Mutations in a minibinder against a halobacterial ATP-binding cassette domain

The target is an ATP-binding cassette domain-containing protein from Halobacteria, or possibly one domain of it.

Target sequence: MSDILTIDGLTKRFEMHVIDGREVAGLEDVTFDVRDGEFLAVVGESGSGKSSLLKCIHRTYEPTSGTVAYHKGDQTVDLATCDERTVLALRGAEIGYASQFLHEIPRVPAVDVVARPLREQGKSPETAREIARDLLETLQLPEELFEAYPATFSGGERQRVNLARAIAPRPRLLLLDEPTSALDPETREHALDLLESYLDSGTTVVGVFHNRDVVERIADRVVEMDDARVQRVLDCSAYREEVTA

Starting binder sequence: SSREEMRELALEQFEELLEELKEQGITNEDILFDKMEEFIDSFNIVMNFVLSDEVINIILERLIEFIEEVNR

In silico complex, binder last:
């Protein structure tokens, strides 16, 4: 079993500090691996560094030090230090990212937000919109919203669009920041089934979650974070056995 | 260049966001940091643009100043 990511000594510090305390969440000496084809859940309290971890892997934030080795066949790219051109080339088809919030383009219908990464892969506008509609329907977005602007949507409606946009191009590595937190239980189950189908086709997922039931439902392994550090890495079976008893 | 235009747009739009948050009376630090993260992600995801660490730190510095201002 091979790794898709090897993360070693990953540290992120922000230059601005609040003198009366630590107000900025960073990362300190974060070390773990991600296996190809697995669903790795990242858990921990608010402010423990979970979102900053995803942003450092995606290169939304530049790591202060350490390595984020992305493995593809016999080639390795250090996401922490590779140049911007390499980062942009990897986004989309290689590395997808659904942050906690949908970031809409003004006056772009929801279906076209989802279709855009498919068109960037070279699919025709018609094919891209068909795939986008299929994904949004699977995620139970009402059809009357497909041509509407996400600026008018509820949090759960935006979350459906955000998830659909990130998964549509079938990236090799998918980074998810609380992708189902605003969904009702039925829609959440549909989203998890869809993610499982992507795992079955070879996608690797690193996802931040706070809902223990979701983690126990879908994760292969769990990374527990506290105070900007990794506390431990568990198989999900071990994580499930330590719950609440 | 278009990259310089995007940097200038990002900083300008962040100031507009702060003004909107001030009008809404939002002072909670956790909410304000979430809004900053949402804003930063917008340029990385929607604009397919990598904001430099320098720009990120400017945005963070402005947010911290804003937090101090609205809680004064």
């Amino acid at each position: 079993m091979s790794d898709i990511l090897t993360i070693d000594g990953l540290t992120k510090r922000f230059e601005m500090h609040v003198i009366d305390g630590r107000e900025v969440a960073g990362l300190e000496d974060v070390t773990f691996d991600v296996r190809d084809g697995e669903f790795l859940a990242v858990v921990g309290e608010s402010g423990s560094g979970k979102s900053s971890l995803l942003k450092c892997i995606h290169r939304t934030y530049e790591p202060t030090s350490g390595t984020v080795a992305y493995h593809k066949g016999d080639q390795t790219v250090d996401l922490a230090t590779c140049d911007e051109r390499t980062v942009l080339a990897l986004r989309g088809a290689e590395i997808g990212y659904a942050s906690q919030f949908l970031h809409e383009i003004p006056r772009v219908p929801a279906v076209d937000v989802v279709a855009r990464p498919l068109r960037e892969q070279g699919k025709s506008p018609e094919t891209a919109r068909e795939i986008a509609r299929d994904l949004l329907e699977t995620l139970q977005l009402p059809e009357e919203l497909f041509e509407a602007y996400p600026a008018t949507f509820s949090g759960g409606e935006r979350q459906r669009v955000n998830l659909a946009r990130a998964i549509a191009p079938r990236p090799r590595l998918l980074l998810l920041d609380e992708p189902t937190s605003a969904l009702d239980p039925e829609t959440r189950e549909h989203a998890l089934d869809l993610l499982e189908s992507y795992l079955d086709s070879g996608t690797t997922v690193v996802g931040v979650f706070h809902n223990r039931d979701v983690v126990e439902r879908i994760a292969d392994r769990v990374v527990e974070m506290d105070d900007a550090r990794v506390q431990r890495v568990l198989d999900c079976s071990a994580y499930r056995e330590e719950v609440t008893a | 260049s278009s990259r310089e235009e995007m940097r200038e747009l990002a900083l300008e739009q962040f100031e507009e966001l702060l003004e909107e948050l001030k009008e809404q009376g939002i002072t909670n630090e956790d909410i304000l940091f979430d809004k900053m993260e949402e804003f930063i992600d917008s340029f990385n995801i929607v604009m397919n643009f990598v904001l430099s660490d320098e720009v990120i730190n400017i945005i963070l510095e402005r947010l911290i100043e804003f937090i101090e201002e609205v809680n004064r």

All structures and binding outcomes below are model predictions, and none is a measurement.

1. L51Y alters a binder loop residue that has no stable contact with the target. When it is introduced, the predicted complex is tighter than with the starting design. Y51 rests against target T60, and binder N44 gains hydrogen bonds to target H58 and T60. The longer aromatic side chain probably reaches surface that leucine leaves uncovered. This mutant becomes the reference, the best design so far, on which further mutations are made.

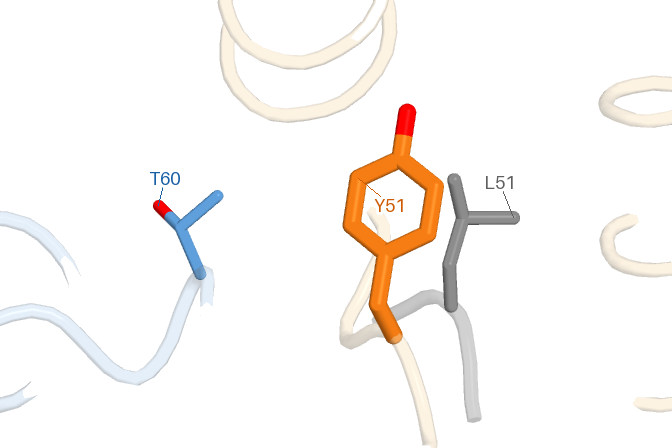
L51Y beside target T60, with the old side chain in gray, the new one in orange and target residues in blue. Only one of the repeated predictions is pictured each time, with dashes for its possible hydrogen bonds; only those that persist from model to model count as bonds in the text.

2. I64R replaces a helix 3 isoleucine lying against target M16, V18 and I19. In predicted binding, the mutant is on par with the reference, which stays. R64 keeps only M16, but binder F33 and L60 now reach target I19, perhaps compensating.

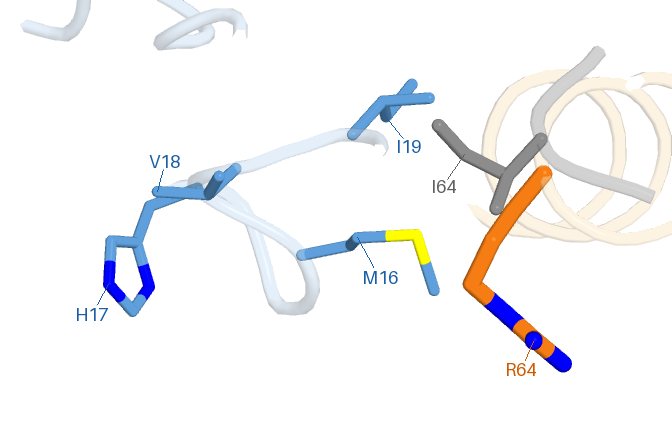
I64R with target M16, H17, V18 and I19.

3. D41Q and E68Y are made together. In helix 2, D41 forms a salt bridge with target K55 and a hydrogen bond to target Y97, while E68 touches target I19. The binder's modelled hold loosens greatly, and the pair is dropped. Q41 still contacts K55 and hydrogen-bonds to target T60, but has no charge for a salt bridge; Y68 finds no lasting partner. The lost charge pairing is a plausible cause, although the mutations are not separated.

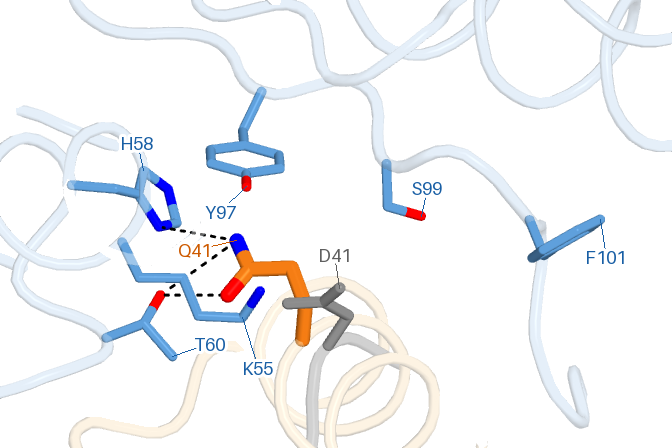
D41Q among target K55, T60, Y97 and S99.

4. D41W and N44L replace the partner of target K55 and a helix 2 asparagine that hydrogen-bonds to target H58, T60 and R91. For predicted binding, the pair is strongly detrimental and is discarded. The model cannot place the binder reliably, so no new contacts can be assigned. Hydrophobic side chains probably suit this polar patch poorly.

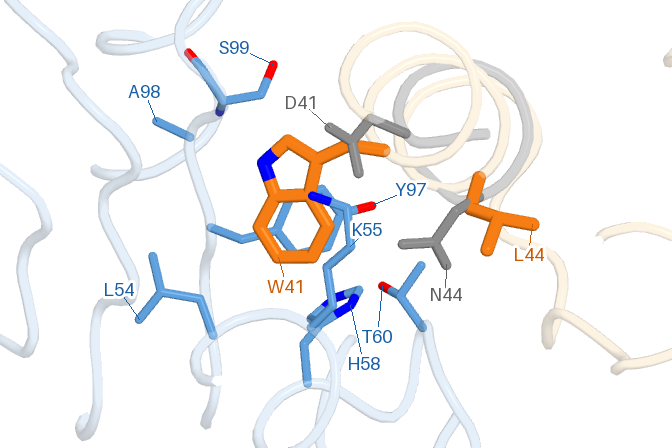
D41W and N44L near target K55, H58, T60 and Y97.

5. I64T puts a small polar residue in place of the isoleucine on target M16, V18 and I19. Once it is introduced, the computed interaction is essentially unaltered, and the reference stands. T64 touches target H17 and I19, suggesting that this loop accepts varied packing.

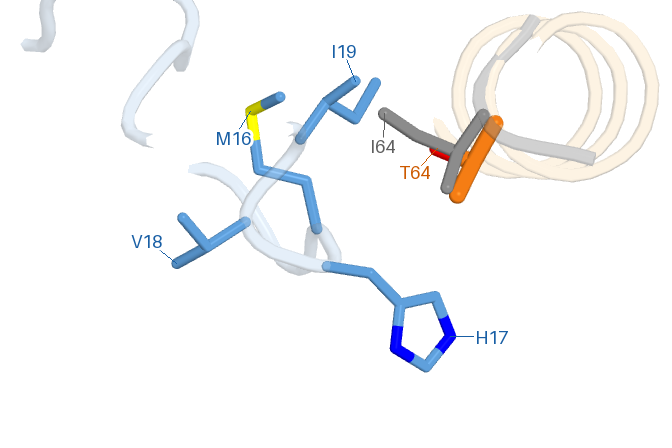
I64T with target M16, H17, V18 and I19.

6. R3K changes the helix 1 residue that forms a salt bridge with target E84. Predicted affinity is about the same, and R3 is retained. Lysine keeps both the bridge and the packing, so either positive side chain appears to serve.

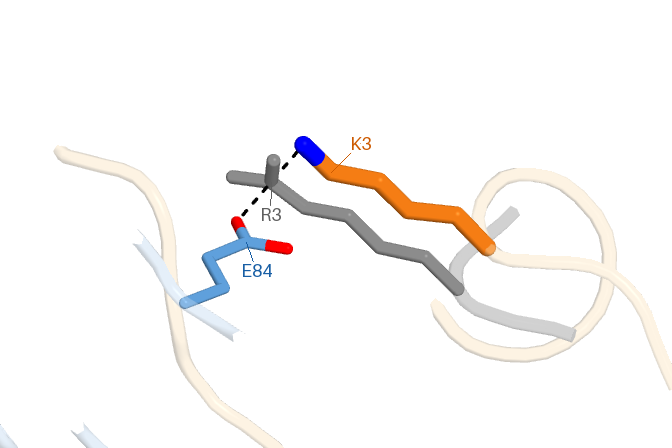
R3K beside target E84.

7. N57E replaces a helix 3 asparagine that hydrogen-bonds to target E15. The modelled complex is about as tight as before, and the mutation is not kept. E57 bonds to the backbone of E15 and touches target F14, apparently an even exchange.

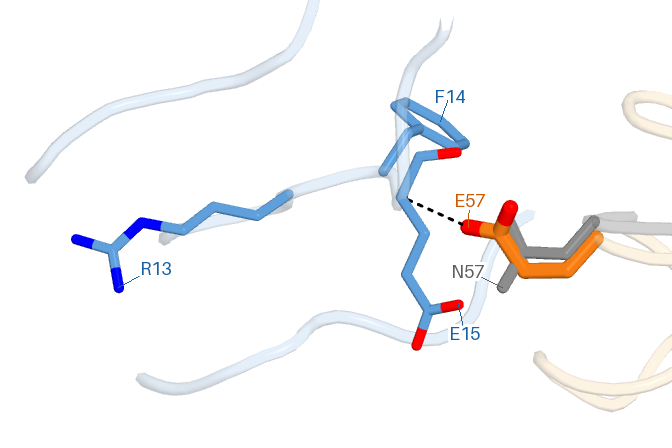
N57E with target F14 and E15.

8. M36L changes a helix 2 residue grazing target V24, and L60M a helix 3 residue resting on target F14 and M16. The mutant is expected to bind on par with the reference, which stays. L36 remains marginal, while M60 keeps F14 and trades M16 for V24. Both mutations preserve hydrophobic character, which may explain the tolerance.

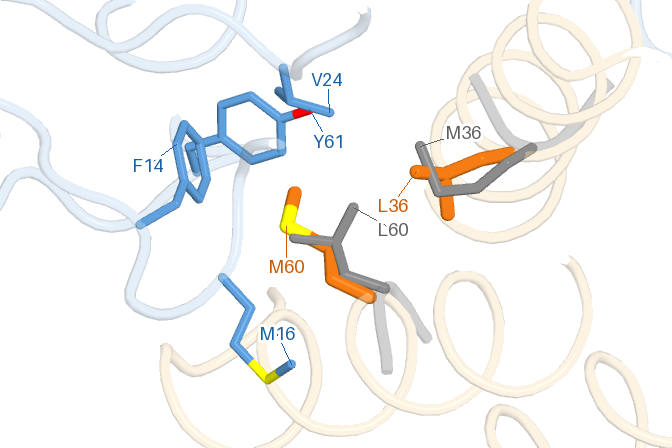
L60M and M36L near target F14, M16 and V24.

9. E29R and V50A are combined. E29, in helix 2, lies near the like charge of target D20, and loop residue V50 contacts target E84, V87 and L88. The predicted hold loosens, and neither is kept. R29 gains a salt bridge with D20, but A50 reaches only E84, and binder residues 41, 42 and 44 lose hydrogen bonds. Lost hydrophobic packing may outweigh the new bridge, though neither mutation is tested alone.

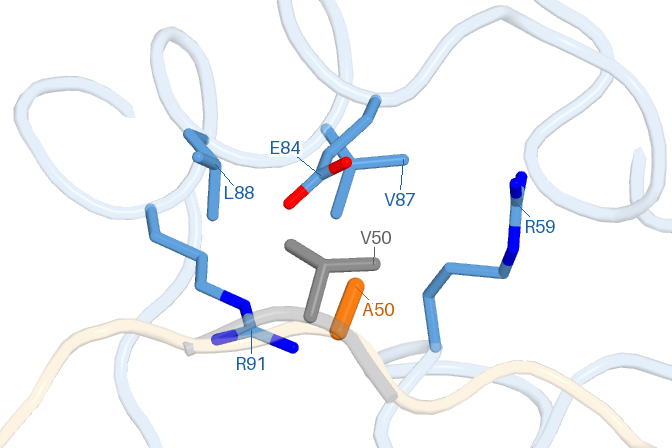
V50A with target E84, V87 and L88.

10. I45D places a negative charge where helix 2 meets target Y97 and R165. For computed binding it is neutral, and I45 stays. D45 forms a salt bridge with R165, but its packing is lost, as is the hydrogen bond from binder D41 to Y97. The gain and losses seem to cancel.

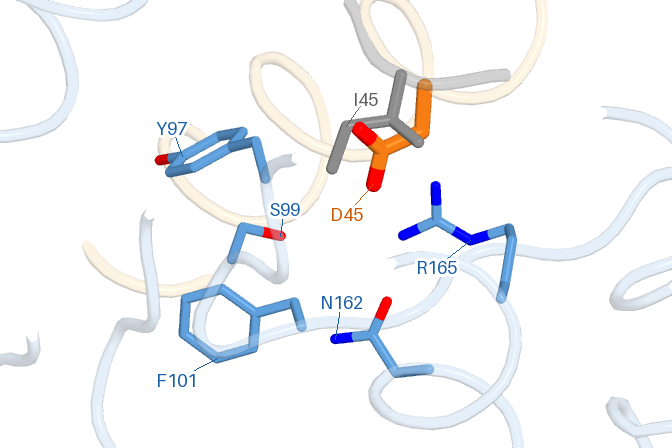
I45D near target Y97 and R165.

11. N44D and V46E add acids to helix 2. N44 hydrogen-bonds to target H58, T60 and R91; V46 touches target I105 and bonds through its backbone to target R116. The predicted interaction strengthens, and this mutant becomes the reference. D44 keeps the T60 bond and forms a salt bridge with R91, while E46 only grazes R116. Matching acids to nearby arginines probably helps, but the contribution of each mutation is unresolved.

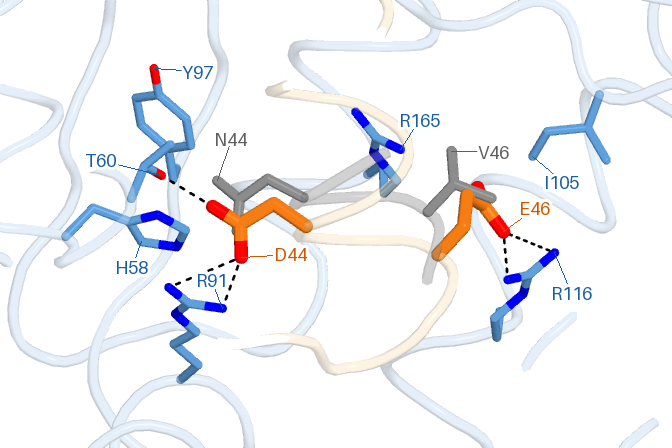
N44D and V46E near target T60, R91, I105 and R116.

12. D34L changes a helix 2 residue on target F101, and E68D shortens one that just brushes target I19. Expected affinity is essentially unchanged, so the reference stands. L34 still lies on F101, and D68 has no stable contact. The contacts do not explain why a hydrophobic partner for F101 brings no evident gain.

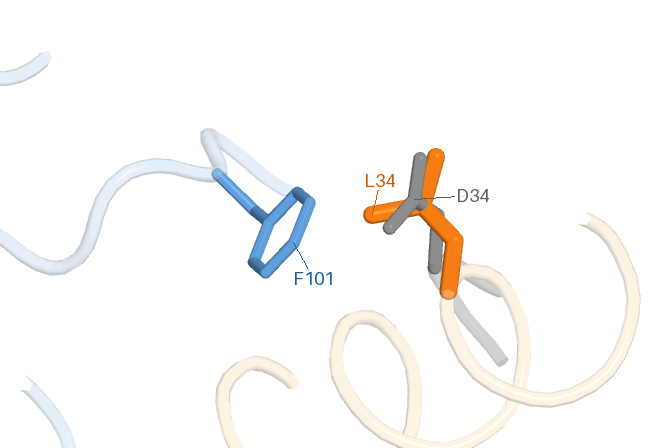
D34L beside target F101.

13. E37D shortens a helix 2 residue on target F101, and D44F replaces the partner of target T60 and R91. The modelled complex is much weaker, and the pair is rejected. The binder shifts position, with D37 meeting target K55 and Y61 and F44 holding no consistent contact. Removing the salt bridge and hydrogen bond at position 44 is a likely cause, though not isolated.

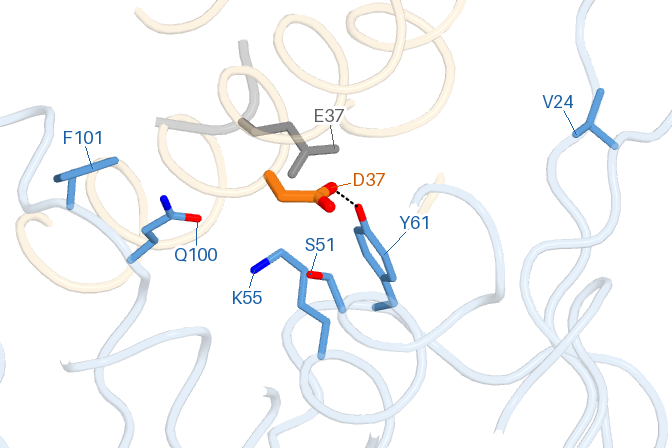
E37D near target K55, Y61 and F101.

14. E29V replaces a glutamate lightly touching target R22, and R72Q changes the binder's last residue, which has no stable target contact. In predicted binding, the mutant is superior to the reference and succeeds it. V29 sits against target D20 and R22, binder F33 gains target I19, and Q72 stays off the interface. Closer packing without a negative charge near D20 may be responsible, but R72Q could also contribute.

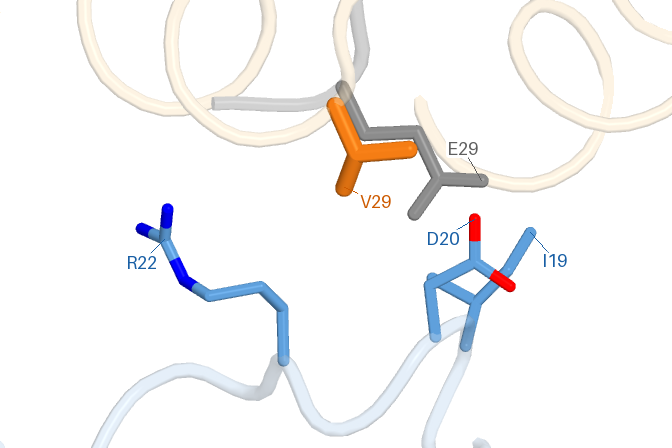
E29V with target I19, D20 and R22.

15. E37D and I64R are combined, at positions touching target F101 and target M16 and I19, respectively. The computed hold is about the same, and neither is kept. Both new residues retain those partners. The tolerance of E37D here points further to D44F as the problem in mutant 13, although the backgrounds differ.

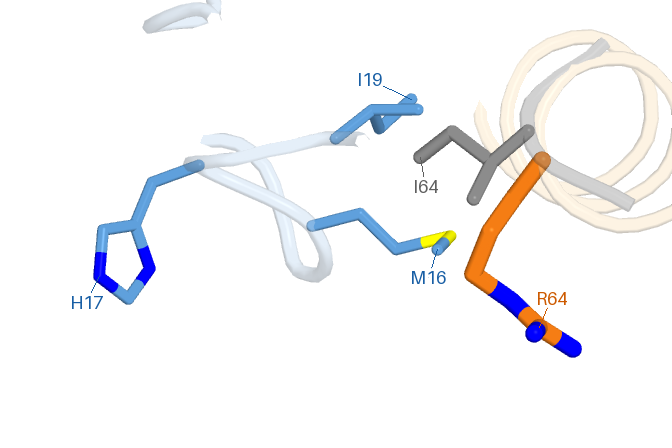
I64R with target M16, H17 and I19.

16. F33I and D44R both fall in helix 2. F33 nestles among target M16, I19, R22, E23 and V24, while D44 bonds to target T60 and R91. For predicted binding, the pair is detrimental and is dropped. I33 merely brushes I19. R44 keeps the T60 bond but sets a positive charge beside R91. Lost packing and charge repulsion could each contribute.

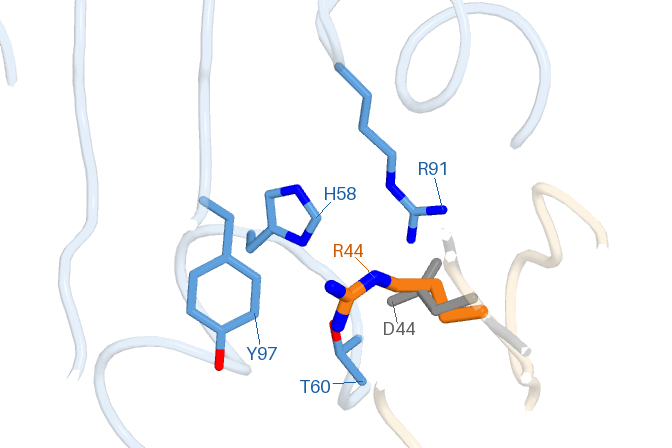
D44R among target H58, T60, R91 and Y97.

17. F33Q alone replaces the ring that lies against target M16, I19 and R22 to V24. The modelled interaction weakens, and F33 is retained. Q33 touches only R22. As with isoleucine, the smaller side chain leaves most of this loop uncovered, suggesting that the ring's broad surface matters.

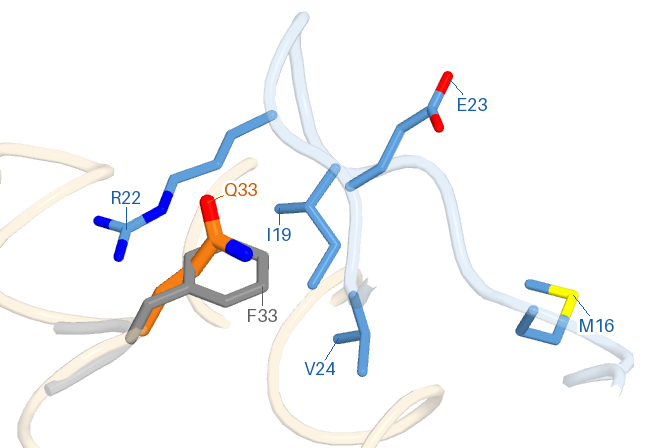
F33Q with target M16, I19, R22, E23 and V24.

The best design is mutant 14, carrying E29V, N44D, V46E, L51Y and R72Q. It is predicted to bind far better than the starting design, with a confidently modelled interface.

Final binder sequence: SSREEMRELALEQFEELLEELKEQGITNVDILFDKMEEFIDSFDIEMNFVYSDEVINIILERLIEFIEEVNQ

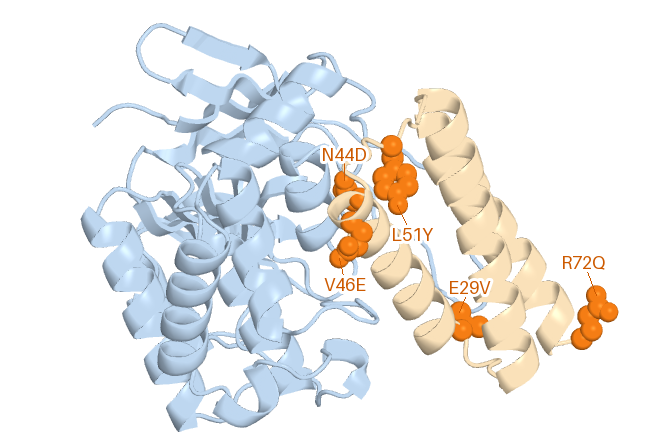
The final complex, with the target in pale blue, the binder in pale orange and side chains that differ from the start as orange spheres.

The predictions favor an acidic helix 2 facing the target's basic residues. In the final model, binder D41 pairs with target K55, D44 with R91 and E46 with R116, though the evidence for each comes from double mutants. They also favor hydrophobic packing around these bridges: binder F33 in the target loop from M16 to V24, Y51 on target T60 and, less certainly, V29 by target D20 and R22 and V50 on target V87 and L88. Binder positions 3, 34, 36, 37, 45, 57, 60 and 64 can tolerate the replacements tried, without evident gain. The changes to avoid are those found in mutants with weaker predicted binding: loss of the acid at 41, a hydrophobic or positive residue at 44, loss of the ring at 33 and possibly a smaller side chain at 50.